Client: The target is an Hsp20/alpha crystallin family protein from Thermoprotei. The site mixes nonpolar strand residues with acidic and basic side chains. How does a nanobody cover the greasy parts while satisfying the charges around them?

Target sequence: MSTLEYVQILAFCEATRLEEVQYFRRLSALYAVEAMGESIAEEVINTLAQVQREIERTFRDLWTKIASERPIQLGTWEPPADVIDRDDEVVIYVDVPGFSKDDIRVRVTEDSVEVRAERREEREVEGRYVIRQRVRESLYKKIELPVKVRPEQARARLENGVLEIRIPKSEVAREVQVVVE

Starting nanobody: QVQLQESGGGLVQPGGSLRLSCAASGFTFSSYYMSWVRQAPGEGREWVSYINYRGDYTYYADSVKGRFTIARDNVKNTLYLLMDSLKSDDTAVYYCARTEIWITGDRLTLEADVWGQGTQVTVSS

In silico complex, binder last:
């Protein structure tokens, strides 16, 4: 853990006013004083290094607990997508693993597509979570289209966790494809 | 700040005509599909007609096809519904609606995110 990362963790902890964090902040300051005193006996240096390792382990354990109780992503997950510009239509693929078609809603405009999905049910589980990393409660992807399309003729299909969206181009879009010569 | 305001409703005899208007403000009118939706007393809402951004694609419910004409003026930010050959069954509150195109499951659906207050149309002998 770099000194900058260490300082960032301490700043976060100070902002939350946790009593344990105040203790760790004081120990980090002691370490900085030790680093300035090169004449300190080797046993003192080794003891301070051991204390530092214990502090770092405690912070790492606490941080891991906080992260495991939160979704890995802050806010809504943004899935990867492909946009293919064909002669007469635009084809869009969006990865939506773990979502059924009833969980997914797609908003279509003449120049954009918005994909939203939310899980509607959370299963009760027997036992206790040891690792919980599949908490993806929602996804959102907004895609700007390269050409204008006809939203009322859009269609979608979900297969193997991939959402396929096909939208015919507007007849006006032909003129947009003629780039300045 | 986004607003839709209908006008032009009223009382008319069967076979008569009315023109409804909807003034839009607070958004880029030409970037949205627009709809007319009606609700008869004691009934659910019925999508009467919708029109695309430029006005070159229109849809009409079977109950009004051939009698109603939807149009838009993107310079004046106004949506219109010309209603001809009115019947008593056309009695309803008519709403102007800013419309979004959605795909839910494998079906294309219309959803309105902004509604006007509505204008009453009454067809009575």
């Amino acid at each position: 853990m770099s000194t900058l990362e260490y300082v960032q963790i301490l700043a976060f902890c100070e902002a939350t006013r946790l009593e344990e964090v105040q203790y760790f902040r004081r120990l980090s300051a002691l370490y900085a004083v030790e680093a300035m005193g090169e004449s300190i006996a080797e046993e003192v240096i080794n003891t301070l290094a051991q204390v530092q390792r214990e502090i770092e382990r405690t912070f790492r354990d606490l941080w891991t607990k906080i992260a495991s109780e939160r979704p890995i992503q802050l806010g809504t997950w943004e899935p990867p997508a492909d946009v293919i510009d064909r002669d007469d239509e635009v084809v869009i693929y969006v990865d939506v693993p773990g979502f059924s078609k009833d969980d997914i809603r797609v908003r279509v405009t003449e120049d954009s597509v918005e994909v939203r999905a939310e899980r509607r049910e959370e299963r009760e589980v027997e036992g206790r979570y040891v690792i919980r990393q599949r908490v993806r409660e929602s996804l959102y992807k907004k895609i700007e289209l390269p050409v204008k399309v006809r939203p009322e003729q859009a269609r979608a299909r979900l297969e193997n966790g991939v959402l396929e969206i096909r939208i015919p181009k507007s007849e006006v879009a032909r003129e947009v494809q003629v780039v300045v010569e | 700040q986004v607003q839709l305001q209908e006008s032009g409703g009223g009382l008319v005899q069967p076979g008569g005509s009315l023109r409804l208007s909807c003034a839009a403000s607070g958004f880029t009118f030409s970037s949205y599909y627009m709809s007319w939706v009606r609700q008869a007393p004691g009934e659910g809402r019925e999508w009467v007609s919708y029109i695309n951004y430029r006005g070159d694609y229109t849809y009409y419910a079977d109950s009004v096809k051939g009698r109603f004409t939807i149009a838009r003026d993107n310079v004046k930010n106004t949506l219109y519904l010309l209603m001809d050959s009115l019947k008593s069954d056309d009695t309803a509150v008519y709403y102007c609606a800013r419309t979004e195109i959605w795909i839910t499951g494998d079906r294309l659906t219309l959803e309105a995110d902004v509604w006007g207050q509505g204008t009453q149309v009454t067809v009575s002998s």

Consultant: Every structure and binding outcome here is computed rather than measured. Numbering is sequential along each chain, not by an antibody scheme. Initially, the binder's CDR3 loop pairs its backbone with target Val106 and Val108, while CDR1 and CDR2 lie near target Glu110, Pro151 and Glu152.

Client: Binder Tyr53 rests against target Thr109, Glu110 and Pro151 and hydrogen-bonds to the Glu110 backbone. Briefly: Tyr53Ser and binding?

Consultant: Improves it, by prediction. Serine gives up the packing but hydrogen-bonds to target Glu110. Binder Asp56 gains a salt bridge to target Arg150, although binder Arg54 also nears that positive charge. A smaller residue may let the loop settle differently. This becomes the running best.

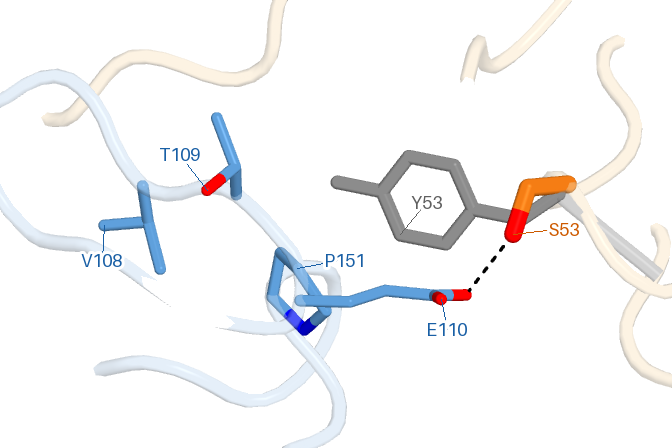
Tyr53Ser beside target Thr109, Glu110 and Pro151, with the old side chain gray, the new one orange and target residues blue. Throughout, dashed lines are the polar contacts of just the one model drawn; some don't hold up in repeat predictions, and the text doesn't count them.

Client: Binder Tyr57 touches target Glu152, and binder Trp102 covers target Arg105, Val106, Arg107 and Arg116. Does Tyr57Asn + Trp102Glu gain or lose affinity compared with the running best?

Consultant: It loses a great deal of predicted affinity, and no reliable pose emerges. Glutamate might seem suited to arginines, but it cannot offer them a broad aromatic face. Either edit could be responsible.

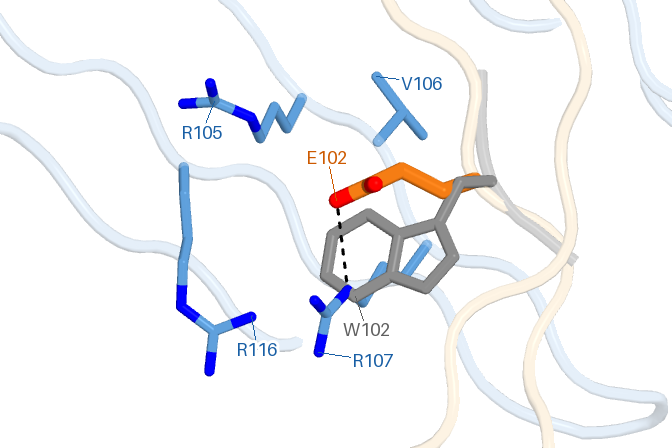
Trp102Glu with target Arg105, Val106, Arg107 and Arg116.

Client: Binder Arg54 forms a salt bridge with target Glu110. Binder Ile101 pairs with the backbone of target Val108 and touches Pro151. Does Arg54Lys + Ile101Leu make the binder stick better?

Consultant: No, predicted binding is worse. Leucine keeps those contacts and adds target Glu152, but lysine finds no stable partner, and binder Asp106 loses its bridge to target Lys101. The lost charge pairs may contribute, though the edits are not separated.

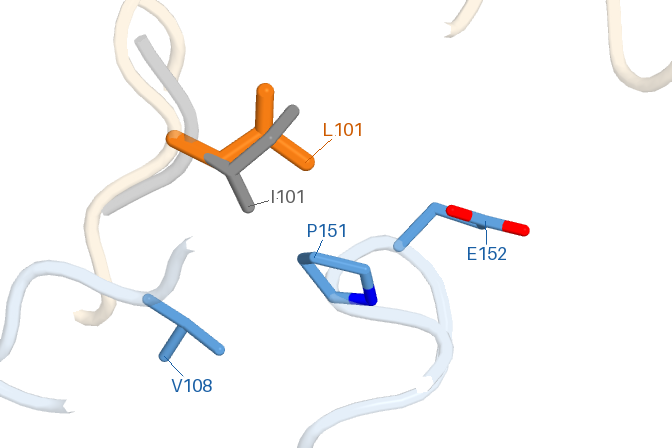
Ile101Leu with target Val108, Pro151 and Glu152.

Client: Binder Ala112 has no lasting contact with the target. Characterise the effect of Ala112Gly.

Consultant: Neutral: modelled binding is essentially unaltered. Glycine makes no contact either. The bridge from binder Asp56 to target Arg150 disappears, suggesting that it contributes little. The edit is not kept.

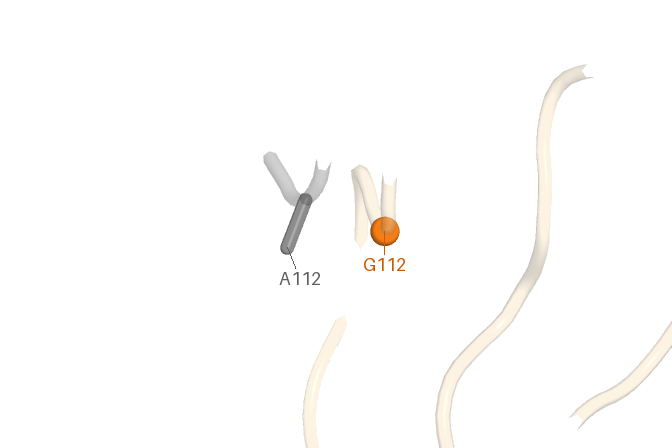
Ala112Gly, with no target residue close enough to draw.

Client: Binder Glu111 forms a salt bridge with target Arg105. Any binding benefit from Glu111Tyr?

Consultant: None. It's a large predicted liability. Tyrosine has no steady partner, and the other losses include binder Trp102's contact with target Arg116. The negative charge probably helps secure CDR3 against this basic patch.

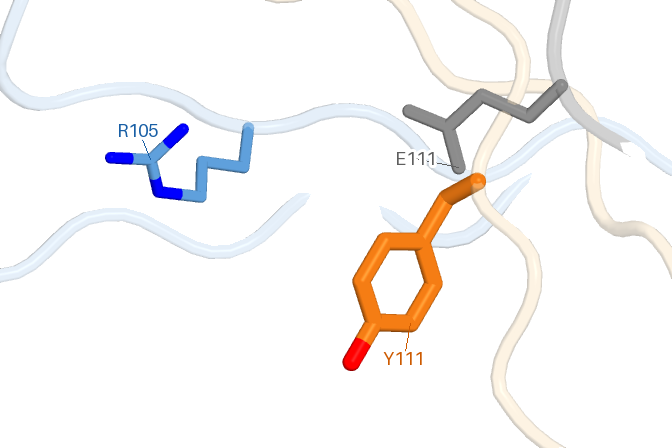
Glu111Tyr with target Arg105.

Client: Binder Tyr33 touches target Pro151 and hydrogen-bonds to Glu152, while binder Asp56 pairs with target Arg150. Briefly: Tyr33Met + Asp56Trp and binding?

Consultant: Impairs it severely in the prediction, leaving no trustworthy pose. Methionine lacks tyrosine's hydroxyl, and tryptophan replaces a small acid with a bulky ring. Either change could upset the fit.

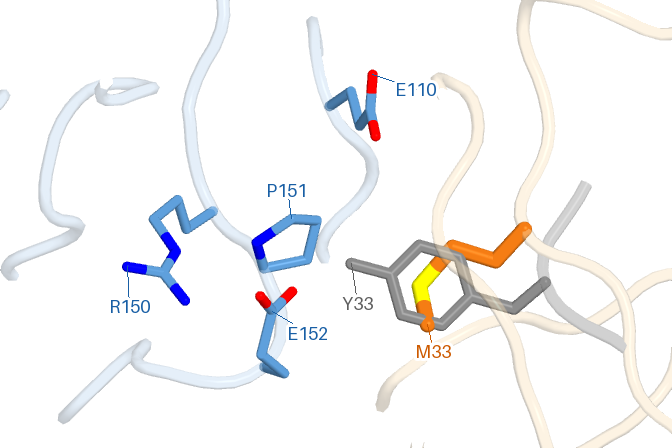
Tyr33Met with target Glu110, Arg150, Pro151 and Glu152.

Client: Binder Thr104 only grazes target Ile104 and Arg105. Explain whether Thr104Glu gains or loses affinity.

Consultant: Neither; predicted affinity is about conserved. Glutamate lies against target Arg105 and forms a salt bridge, but the cost of shedding water may cancel the attraction. The running best keeps threonine.

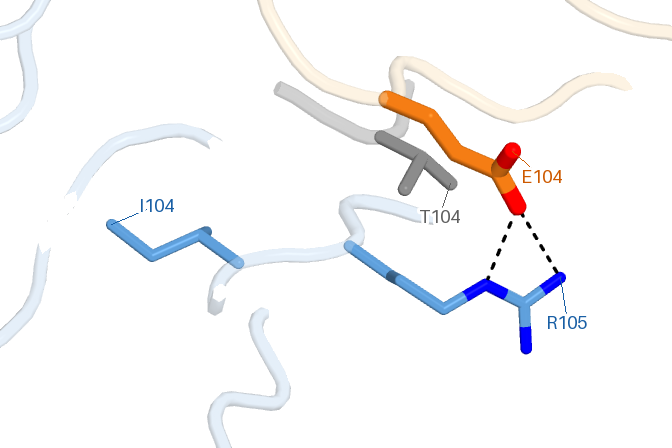
Thr104Glu with target Ile104 and Arg105.

Client: Binder Tyr33 meets target Pro151 and Glu152, and binder Trp102 spans the target's arginine patch. Does Tyr33Leu + Trp102Tyr make the binder stick better?

Consultant: No, it makes computed binding worse. Leucine loses touch with the target, while Tyr102 keeps target Arg105 and Arg107 but misses Val106 and Arg116. New contacts elsewhere, including a hydrogen bond from binder Asn52 to target Glu152, apparently cannot make up for the combined losses.

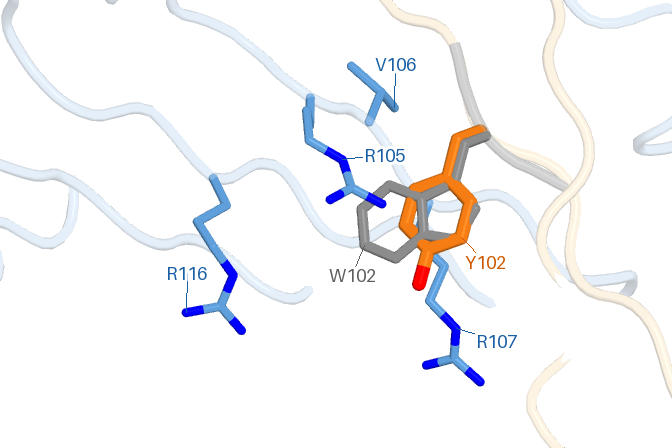
Trp102Tyr with target Arg105, Val106, Arg107 and Arg116.

Client: Binder Tyr33 and Ile101 both lean on target Pro151. Characterise the effect of Tyr33Phe + Ile101Thr.

Consultant: Unfavourable: predicted binding suffers greatly. Both new residues still touch that proline, and the backbone bond to target Val108 survives. Phenylalanine touches target Glu152 but cannot hydrogen-bond to it, and threonine offers less nonpolar surface. Both may matter, though the contacts hardly explain so large a drop.

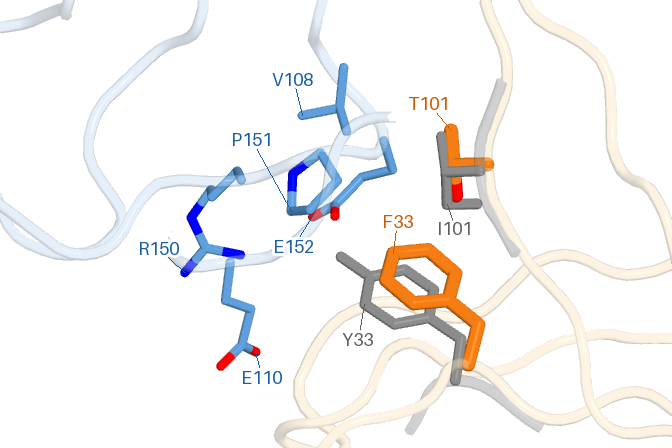
Tyr33Phe + Ile101Thr with target Val108, Pro151 and Glu152.

Client: Binder Ser53 hydrogen-bonds to target Glu110, and binder Thr104 brushes target Ile104 and Arg105. Any binding benefit from Ser53Tyr + Thr104Ser?

Consultant: None. It's a predicted liability. Ser104 hydrogen-bonds to target Arg105, and Tyr53 again lies on target Glu110 and Pro151. Undoing the earlier serine gain is a plausible cause, although Ser104 may contribute.

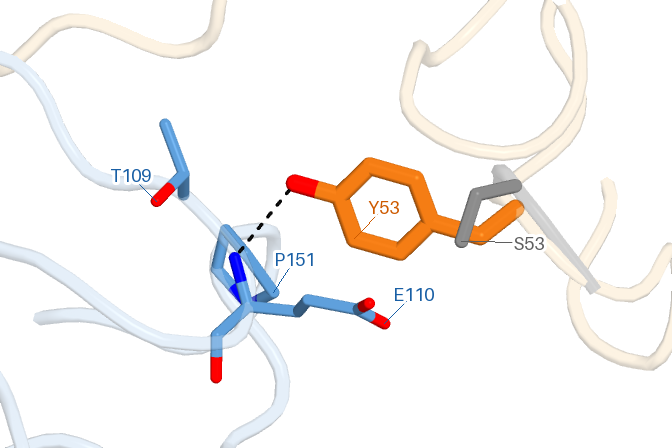
Ser53Tyr with target Thr109, Glu110 and Pro151.

Client: Take that same lightly engaged binder threonine, beside target Arg105. Briefly: Thr104Tyr and binding?

Consultant: Impairs it, as modelled. The ring settles against target Arg105, but binder Glu111 loses its bridge to that arginine, and binder Trp102 loses target Arg116. The added bulk seems to displace more useful interactions.

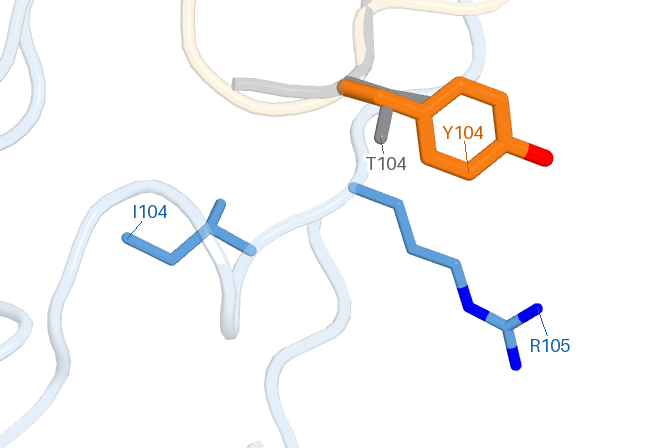
Thr104Tyr with target Ile104 and Arg105.

Client: Binder Arg54 pairs with target Glu110 and sits near target Arg150. Does Arg54Asp gain or lose affinity compared with the running best?

Consultant: It gains predicted affinity. Aspartate forms a salt bridge with target Lys148, and binder Tyr33 now touches target Glu110. Reversing the charge probably relieves repulsion from Arg150 while exchanging one partner for another. The running best now carries Tyr53Ser + Arg54Asp.

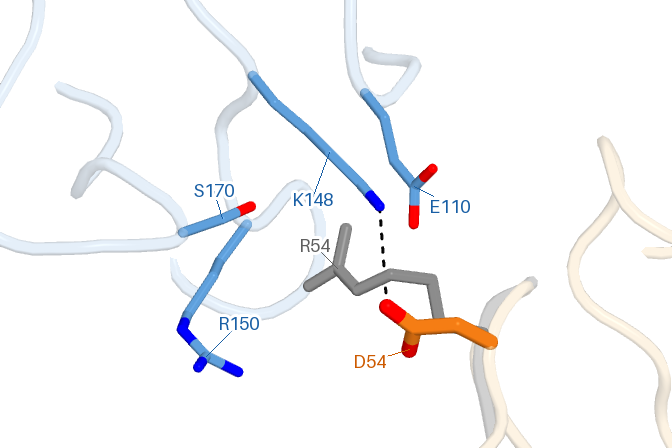
Arg54Asp with target Glu110, Lys148, Arg150 and Ser170.

Client: Binder Gly105 makes only glancing contact with target Lys101 and Ile104. Does Gly105Asp make the binder stick better?

Consultant: No, predicted binding is far worse, and the binder cannot be placed with confidence. Despite the nearby lysine, the loop may need glycine's small size or backbone freedom.

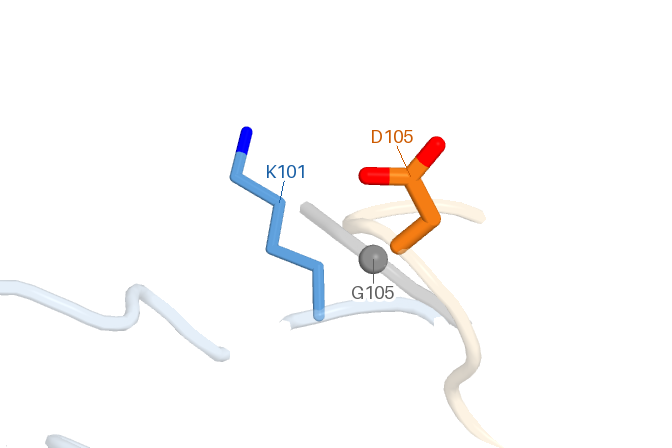
Gly105Asp with target Lys101.

Client: Binder Trp102 still covers target Arg105, Val106, Arg107 and Arg116. Characterise the effect of Trp102Leu.

Consultant: Strongly unfavourable: computed binding suffers, with no dependable pose. This edit isolates the tryptophan. Its broad, flat ring probably suits the arginines in a way that a branched nonpolar chain cannot, which also fits the variants carrying glutamate or tyrosine here.

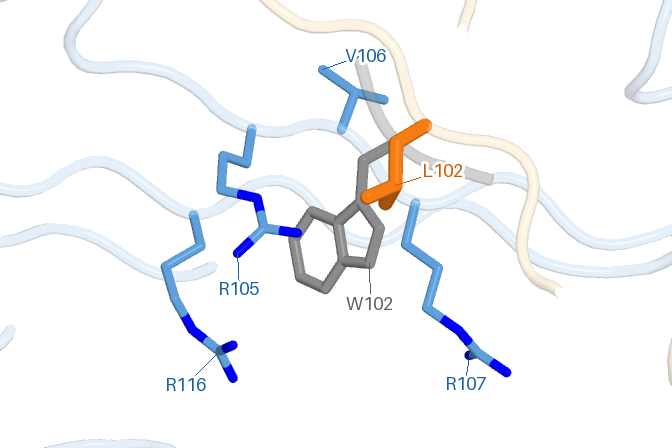
Trp102Leu with target Arg105, Val106, Arg107 and Arg116.

Client: Binder Asn52 just reaches target Glu110, to which binder Ser53 hydrogen-bonds. Any binding benefit from Asn52Gly + Ser53Tyr?

Consultant: None. It's a major predicted liability. Tyrosine regains target Pro151 and the Glu110 backbone, but glycine makes no steady contact, and binder Asp54 loses target Lys148. Together the edits may reshape CDR2 unfavourably.

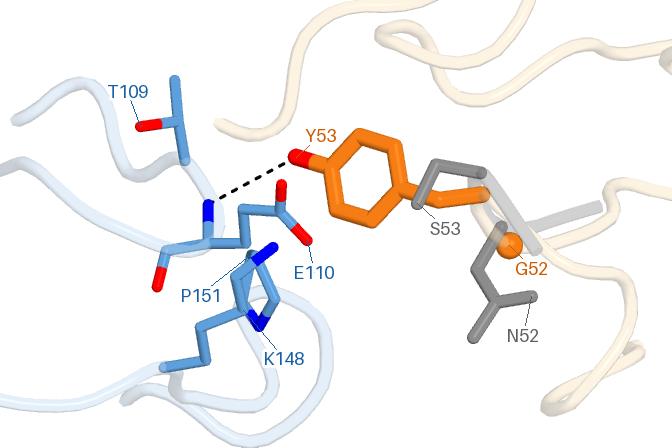
Asn52Gly + Ser53Tyr with target Thr109, Glu110, Lys148 and Pro151.

Client: Binder Ile103 pairs with the backbone of target Val106 and touches Val108, Ala154, Arg155 and Ala156. Binder Leu108 touches target Glu152. Briefly: Ile103Tyr + Leu108Met and binding?

Consultant: Improves it, by prediction. Tyrosine keeps the backbone pairing and the contacts with target Val108 and Ala154, and adds hydrogen bonds to the backbone of target Pro151, Glu152 and Ala154. Methionine stays on Glu152. A ring with a polar tip plausibly suits this spot, but neither edit can take sole credit. Both join the running best.

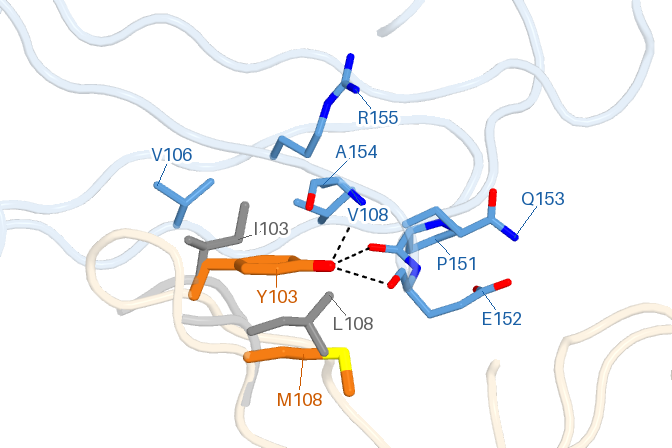
Ile103Tyr + Leu108Met with target Val106, Val108, Pro151, Glu152 and Ala154.

Client: Binder Tyr103 now holds those contacts, while binder Asp106 skims target Ala156. Does Tyr103Asp + Asp106Glu gain or lose affinity?

Consultant: It loses predicted affinity heavily, and no credible pose remains. Putting a charge in place of a ring beside the target's valines is probably costly, though Asp106Glu may share the blame.

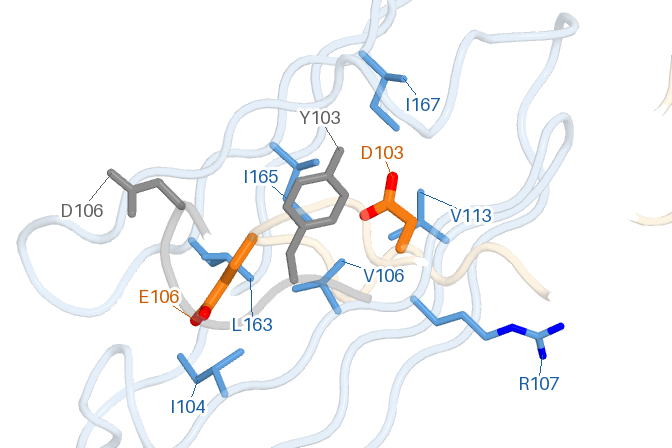
Tyr103Asp + Asp106Glu laid onto the earlier design's pose, with target residues including Ile104, Val106 and Arg107.

Client: Which design is best overall?

Consultant: The one carrying Tyr53Ser + Arg54Asp + Ile103Tyr + Leu108Met. It is predicted to bind far better than the start, with a confidently modelled interface.

Final sequence: QVQLQESGGGLVQPGGSLRLSCAASGFTFSSYYMSWVRQAPGEGREWVSYINSDGDYTYYADSVKGRFTIARDNVKNTLYLLMDSLKSDDTAVYYCARTEIWYTGDRMTLEADVWGQGTQVTVSS

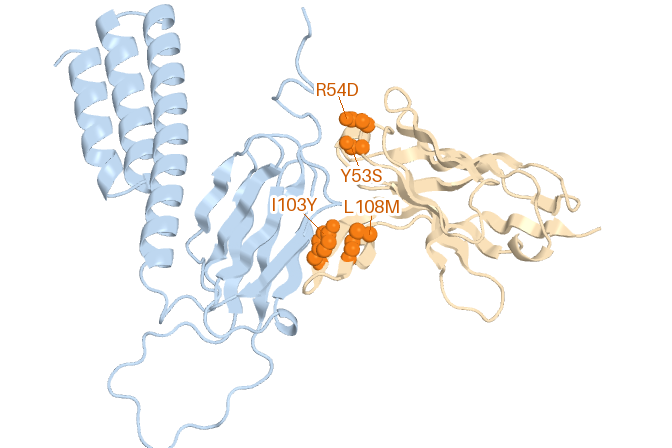
The final complex, with the target pale blue, the binder pale orange and side chains that differ from the start as orange spheres.

Client: What does this target want from a binder?

Consultant: The predictions favor a CDR3 whose positions 101 and 103 pair with the backbone of target Val108 and Val106. On the binder, they favor nonpolar Ile101 against target Pro151, broad aromatic Trp102 over the arginines, and Tyr103, alongside Met108, combining packing with hydrogen bonds. Acids complement the basic surroundings: binder Glu100 with target Arg107, binder Glu111 with target Arg105, and binder Asp54 with target Lys148. Small, polar binder Ser53 suits target Glu110. Binder Tyr33 seems worth keeping for its bond to target Glu152, although it changes only alongside other edits.

The predictions argue against shrinking binder Trp102, removing the acid at 111, placing bulky rings at 53 or 104, and putting an acid at 105 or, probably, 103. An added salt bridge alone does not ensure better predicted binding.